Scientist: The target is N-alpha-acetyltransferase 50: MKGSRIELGDVTPHNIKQLKRLNQVIFPVSYNDKFYKDVLEVGELAKLAYFNDIAVGAVCCRVDHSQNQKRLYIMTLGCLAPYRRLGIGTKMLNHVLNICEKDGTFDNIYLHVQISNESAIDFYRKFGFEIIETKKNYYKRIEPADAHVLQKNLKVPSGQNADVQKTDN

The starting minibinder is: QDYDDEDGDYTMPLEFSVKRLSPTLYRFTLTFILRKGGVTSRRVISINVQIPGRLDPDVKLDYHIELIEAAERYLQ

Colleague: All structures and binding effects here come from computation rather than measurement.

Scientist: What happens with D62->S and I68->A in the binder?

Colleague: The mutant ranks worse, so the starting design stays the reference. In the binder's helix, D62 forms a salt bridge with target R21, and I68 rests against target P82 and Y83. The mutant has no reliable pose. Losing either the charge or the hydrophobic bulk could be responsible.

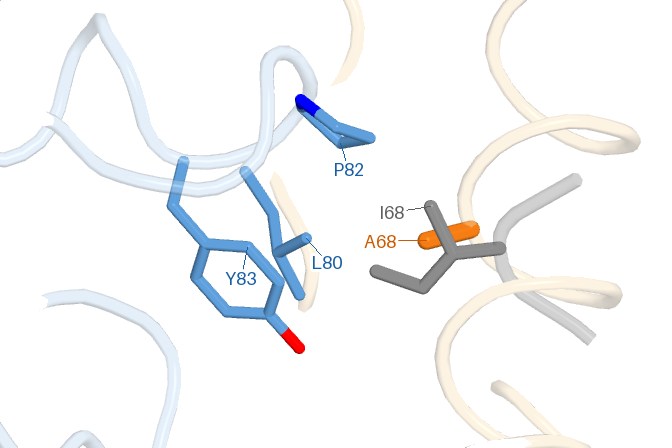
I68->A near target L80, P82 and Y83, with the old side chain gray, the new one orange and target residues blue. These views use one predicted model apiece and draw its polar contacts as dashes; the description keeps to bonds found in a majority of the models.

Scientist: What about Y3->F with T11->V?

Colleague: That pair comes out ahead in the prediction and becomes the reference. Binder Y3, in a loop, has no stable contact, whereas phenylalanine meets target S119. In the first strand, T11 only grazes target P82, while valine sits against it. Replacing threonine's hydroxyl with a methyl plausibly suits that nonpolar ring, but neither mutation can be credited alone.

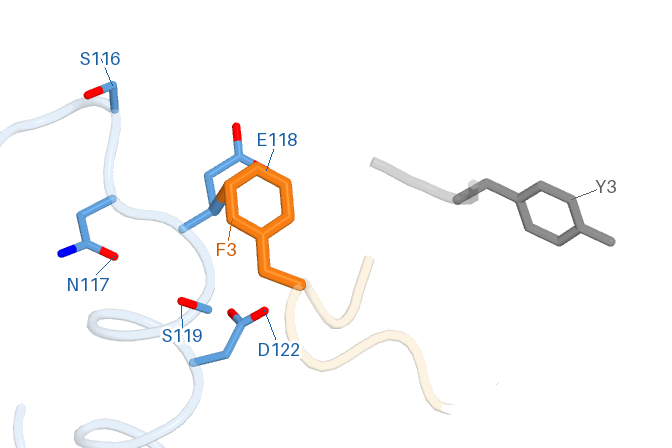
Y3->F near target S116, N117, E118, S119 and D122, with the old binder laid onto the new pose.

Scientist: And L14->K together with I65->V?

Colleague: They give a large predicted loss, and neither is kept. Binder L14, in the first strand, just brushes target F51 and N52, while helical I65 lies against target R21 and V25. No dependable pose remains. The shorter valine may underfill that patch, or the added positive charge may be unwelcome.

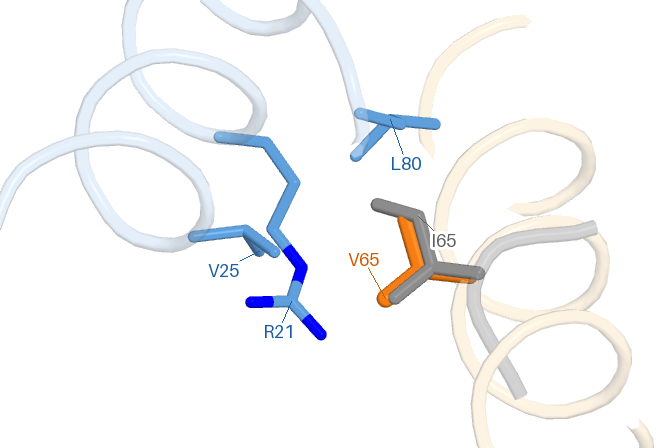
I65->V beside target R21, V25 and L80.

Scientist: Does D2->R change anything?

Colleague: It ranks about the same, so the reference stands. Neither side chain holds a lasting target contact from this binder loop, which may be why reversing the charge matters little, although the pose shifts.

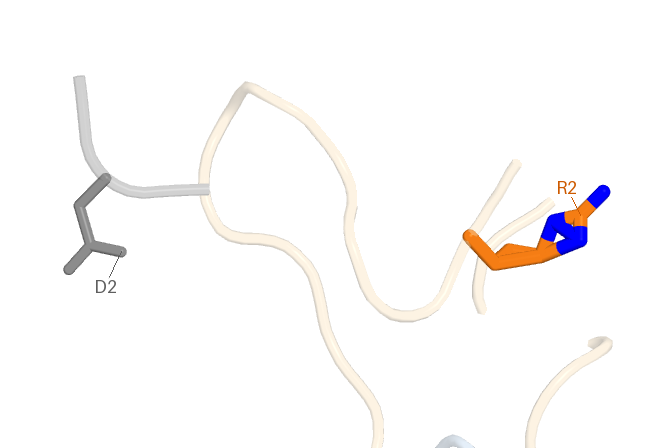
D2->R, with the old binder laid onto the new pose and no target residue close enough to draw.

Scientist: How does D4->T fare?

Colleague: Predicted binding is essentially unchanged, and D4 stays. This loop aspartate forms a salt bridge with target R85, while threonine makes no stable contact. The bridge seems dispensable, perhaps because water competes well for exposed charges.

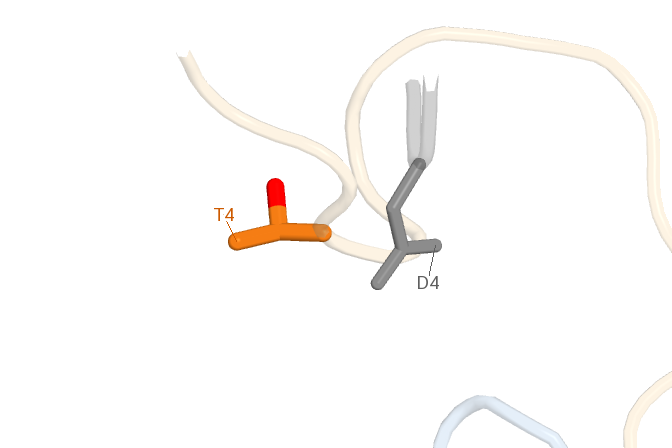
D4->T, with the old binder laid onto the new pose and no target residue near enough to show.

Scientist: What does P13->A do?

Colleague: It is predicted to bind much more tightly and becomes the reference. Both residues lie against target P82 and Y83 from the binder's first strand, but alanine adds a backbone-to-backbone hydrogen bond with P82. Proline has no amide hydrogen to donate, so supplying one probably explains much of the gain.

Other contacts rearrange too. Binder M12 gains target R85, and binder I68 trades target Y83 for L80. Binder H64 and E72 lose touch with target I54 and P82, respectively.

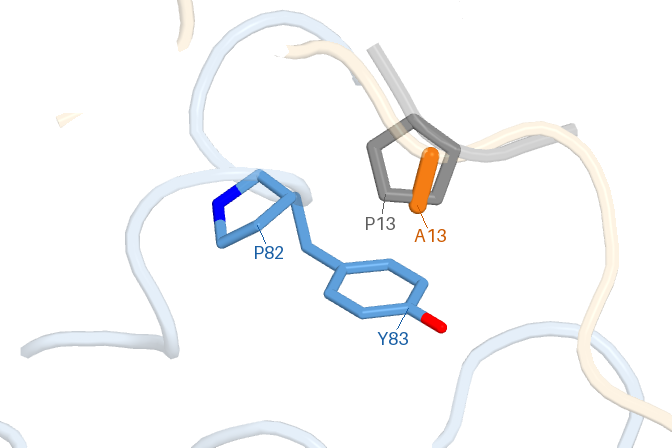
P13->A beside target P82 and Y83.

Scientist: And L30->F?

Colleague: That is a predicted gain, carried into the new reference. From the binder's second strand, leucine scarcely reaches target Y83, whereas phenylalanine settles against target P82. Aromatic faces pair well with proline rings, a likely reason for the improvement.

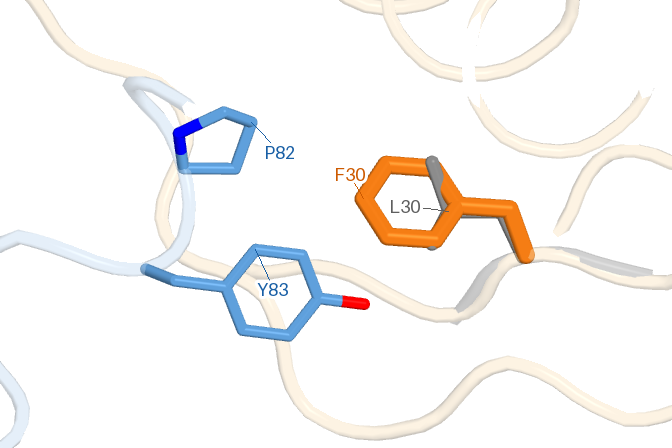
L30->F near target P82 and Y83.

Scientist: How about I68->K?

Colleague: It comes out behind in the prediction, so I68 stays. Both side chains reach from the binder's helix to target L80 and P82, and binder H64 even regains target I54. Those contacts don't explain the loss, though placing a charge beside a nonpolar patch may be costly.

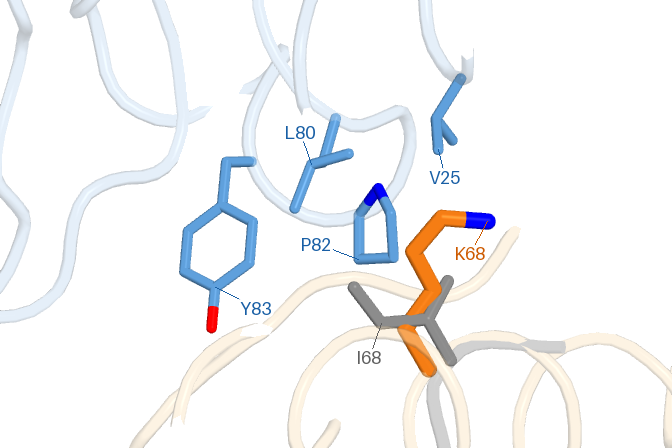
I68->K among target V25, L80, P82 and Y83.

Scientist: What comes of L14->D?

Colleague: The prediction hardly moves, and the reference holds. Leucine and aspartate both merely skim target F51, so this strand side chain seems peripheral. That doesn't settle whether lysine was harmless in the earlier pair, since its charge is opposite.

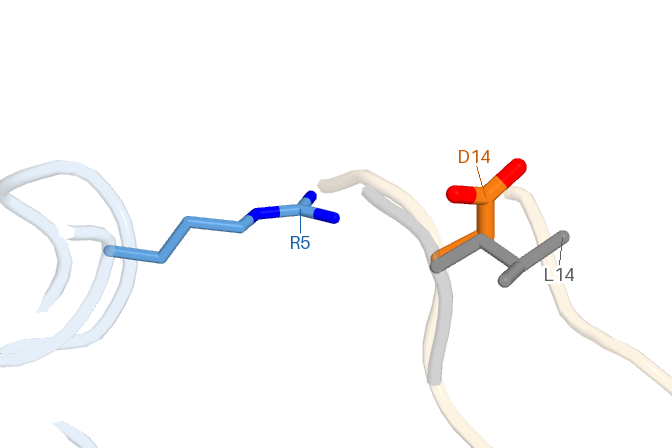
L14->D near target R5.

Scientist: And M12->E?

Colleague: It ranks level with the reference and isn't kept. In the binder's first strand, methionine leans on target R85, while glutamate forms a salt bridge with it and touches target L86. The attraction may only repay the cost of shedding water from the charges.

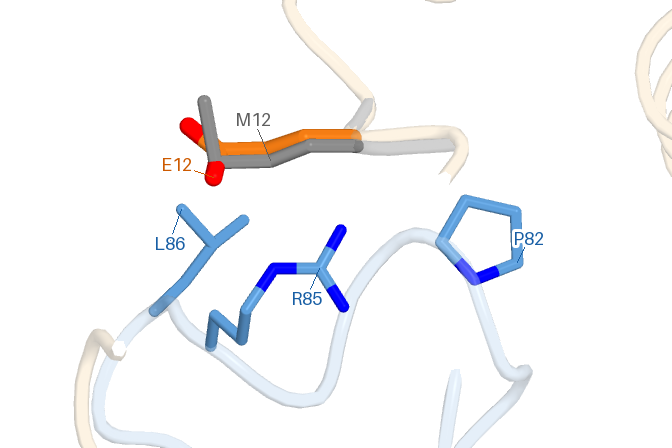
M12->E near target P82, R85 and L86.

Scientist: What about M12->L with K60->R?

Colleague: There is no clear predicted change, so neither carries forward. Leucine keeps methionine's contact with target R85 and adds L86. In the binder's helix, K60 grazes target I54, while arginine finds no steady partner. Both swaps may be neutral, or they may offset each other.

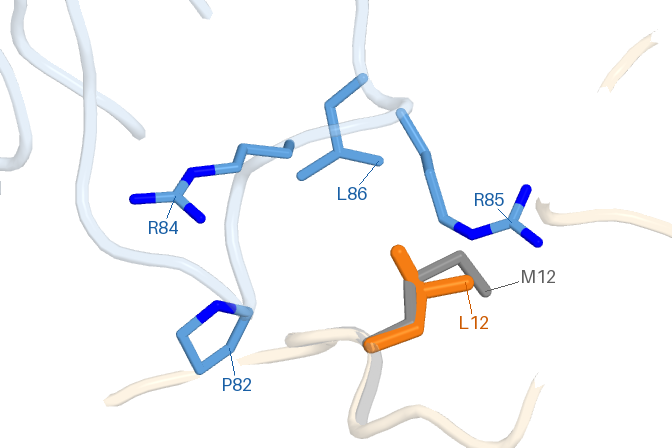
M12->L near target P82, R84, R85 and L86.

Scientist: How does Y10->W compare?

Colleague: The two designs rank about equally, and Y10 remains. Tyrosine in the binder's first strand rests against target R85, but the larger tryptophan has no persistent contact. Binder D58 also loses its salt bridge with target K17. Neither interaction appears essential.

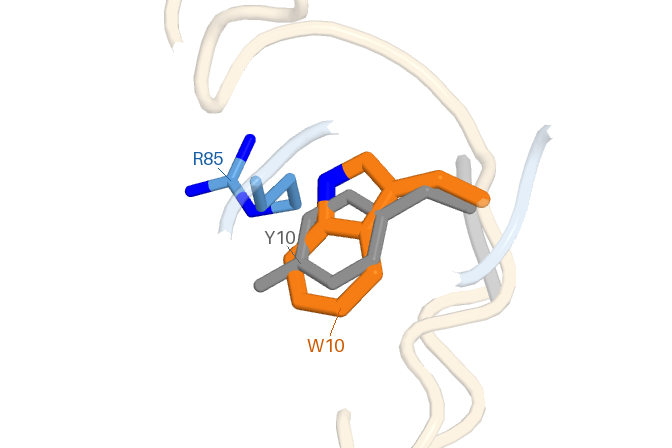
Y10->W near target R85.

Scientist: And D7->N with M12->D?

Colleague: Predicted binding stays much the same, as does the reference. Binder loop residue D7 brushes target R85, and asparagine loses that slight contact. Aspartate at binder position 12 keeps methionine's contact with R85 and adds a salt bridge. As with glutamate, pairing with this arginine brings no evident net benefit.

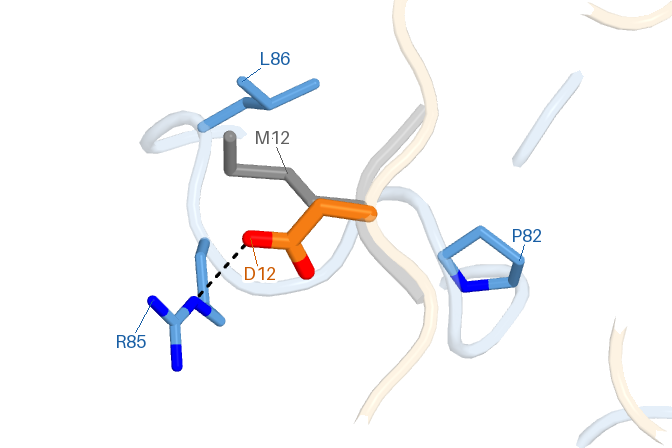
M12->D near target P82, R85 and L86.

Scientist: What happens with F30->P and I65->P?

Colleague: They are predicted to impair binding severely, and both are dropped. In the reference, binder F30 covers target P82, and binder I65 meets target R21 and V25. The mutant yields no trustworthy pose. Proline removes bulk and a backbone hydrogen-bond donor, so it could disrupt the strand, the helix or both.

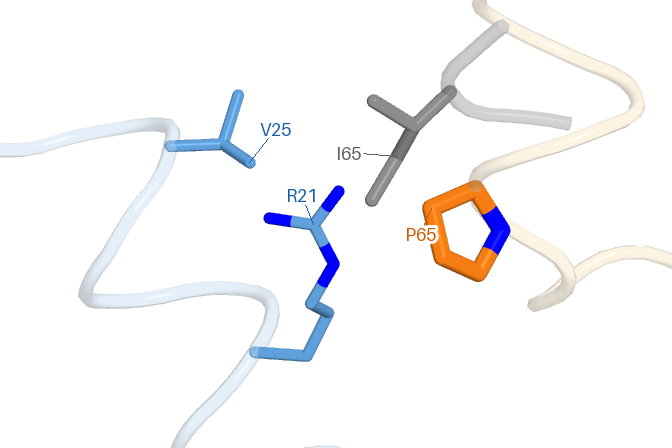
I65->P near target R21 and V25, with the mutant laid onto the earlier design's pose.

Scientist: And A13->Y?

Colleague: It is predicted to bind more weakly, so A13 stays. Tyrosine retains the backbone hydrogen bond with target P82 and the contacts with P82 and Y83. It also reaches target F51 and L86 and hydrogen-bonds to N52. However, the pose shifts, and binder D58 loses its salt bridge with target K17. Accommodating the large ring may cost more than the added contacts return.

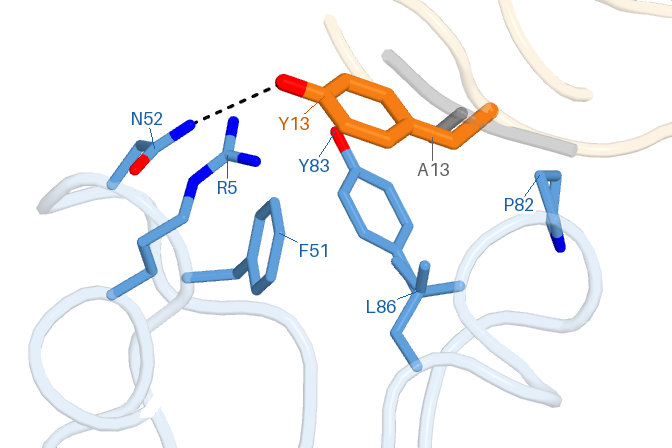
A13->Y among target R5, F51, N52, P82, Y83 and L86.

Scientist: Which design is best overall?

Colleague: The one carrying Y3->F, T11->V, P13->A and L30->F. It ranks far better than the start and has a confidently predicted interface, though binder F3 is no longer among its contacts. Its sequence is: QDFDDEDGDYVMALEFSVKRLSPTLYRFTFTFILRKGGVTSRRVISINVQIPGRLDPDVKLDYHIELIEAAERYLQ

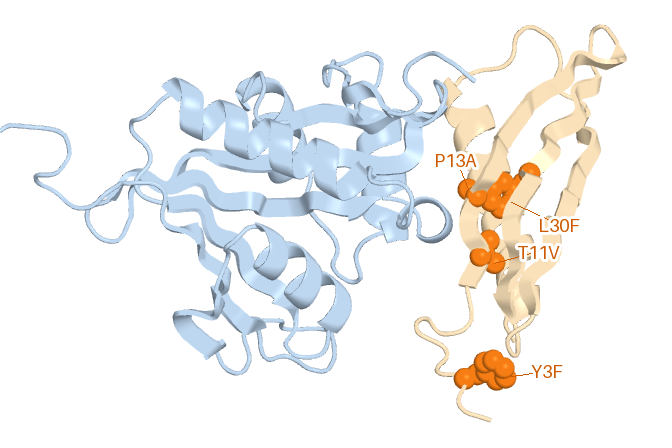
The whole final complex, with the target pale blue, the binder pale orange and side chains that differ from the start as orange spheres.

Scientist: So what does this target want from a binder?

Colleague: The predictions favor nonpolar cover around target P82, from binder V11, A13, an aromatic F30 and an uncharged, hydrophobic I68. Position 13 does best with a small residue whose backbone can hydrogen-bond to P82.

Along the binder's helix, hydrophobic L61 and I65 meet the target helix around R21, D62 pairs with R21, and H64 hydrogen-bonds to target Y83. Binder F16 covers target I54. These contacts persist, but their individual worth is untested.

The predictions disfavor proline or tyrosine at binder position 13 and lysine at 68. Paired mutations also suggest caution about shrinking I65 or putting proline into the strands or helix. Binder positions 2, 4, 10, 12 and 14 tolerate some variation, and extra salt bridges to target R85 offer no clear predicted gain.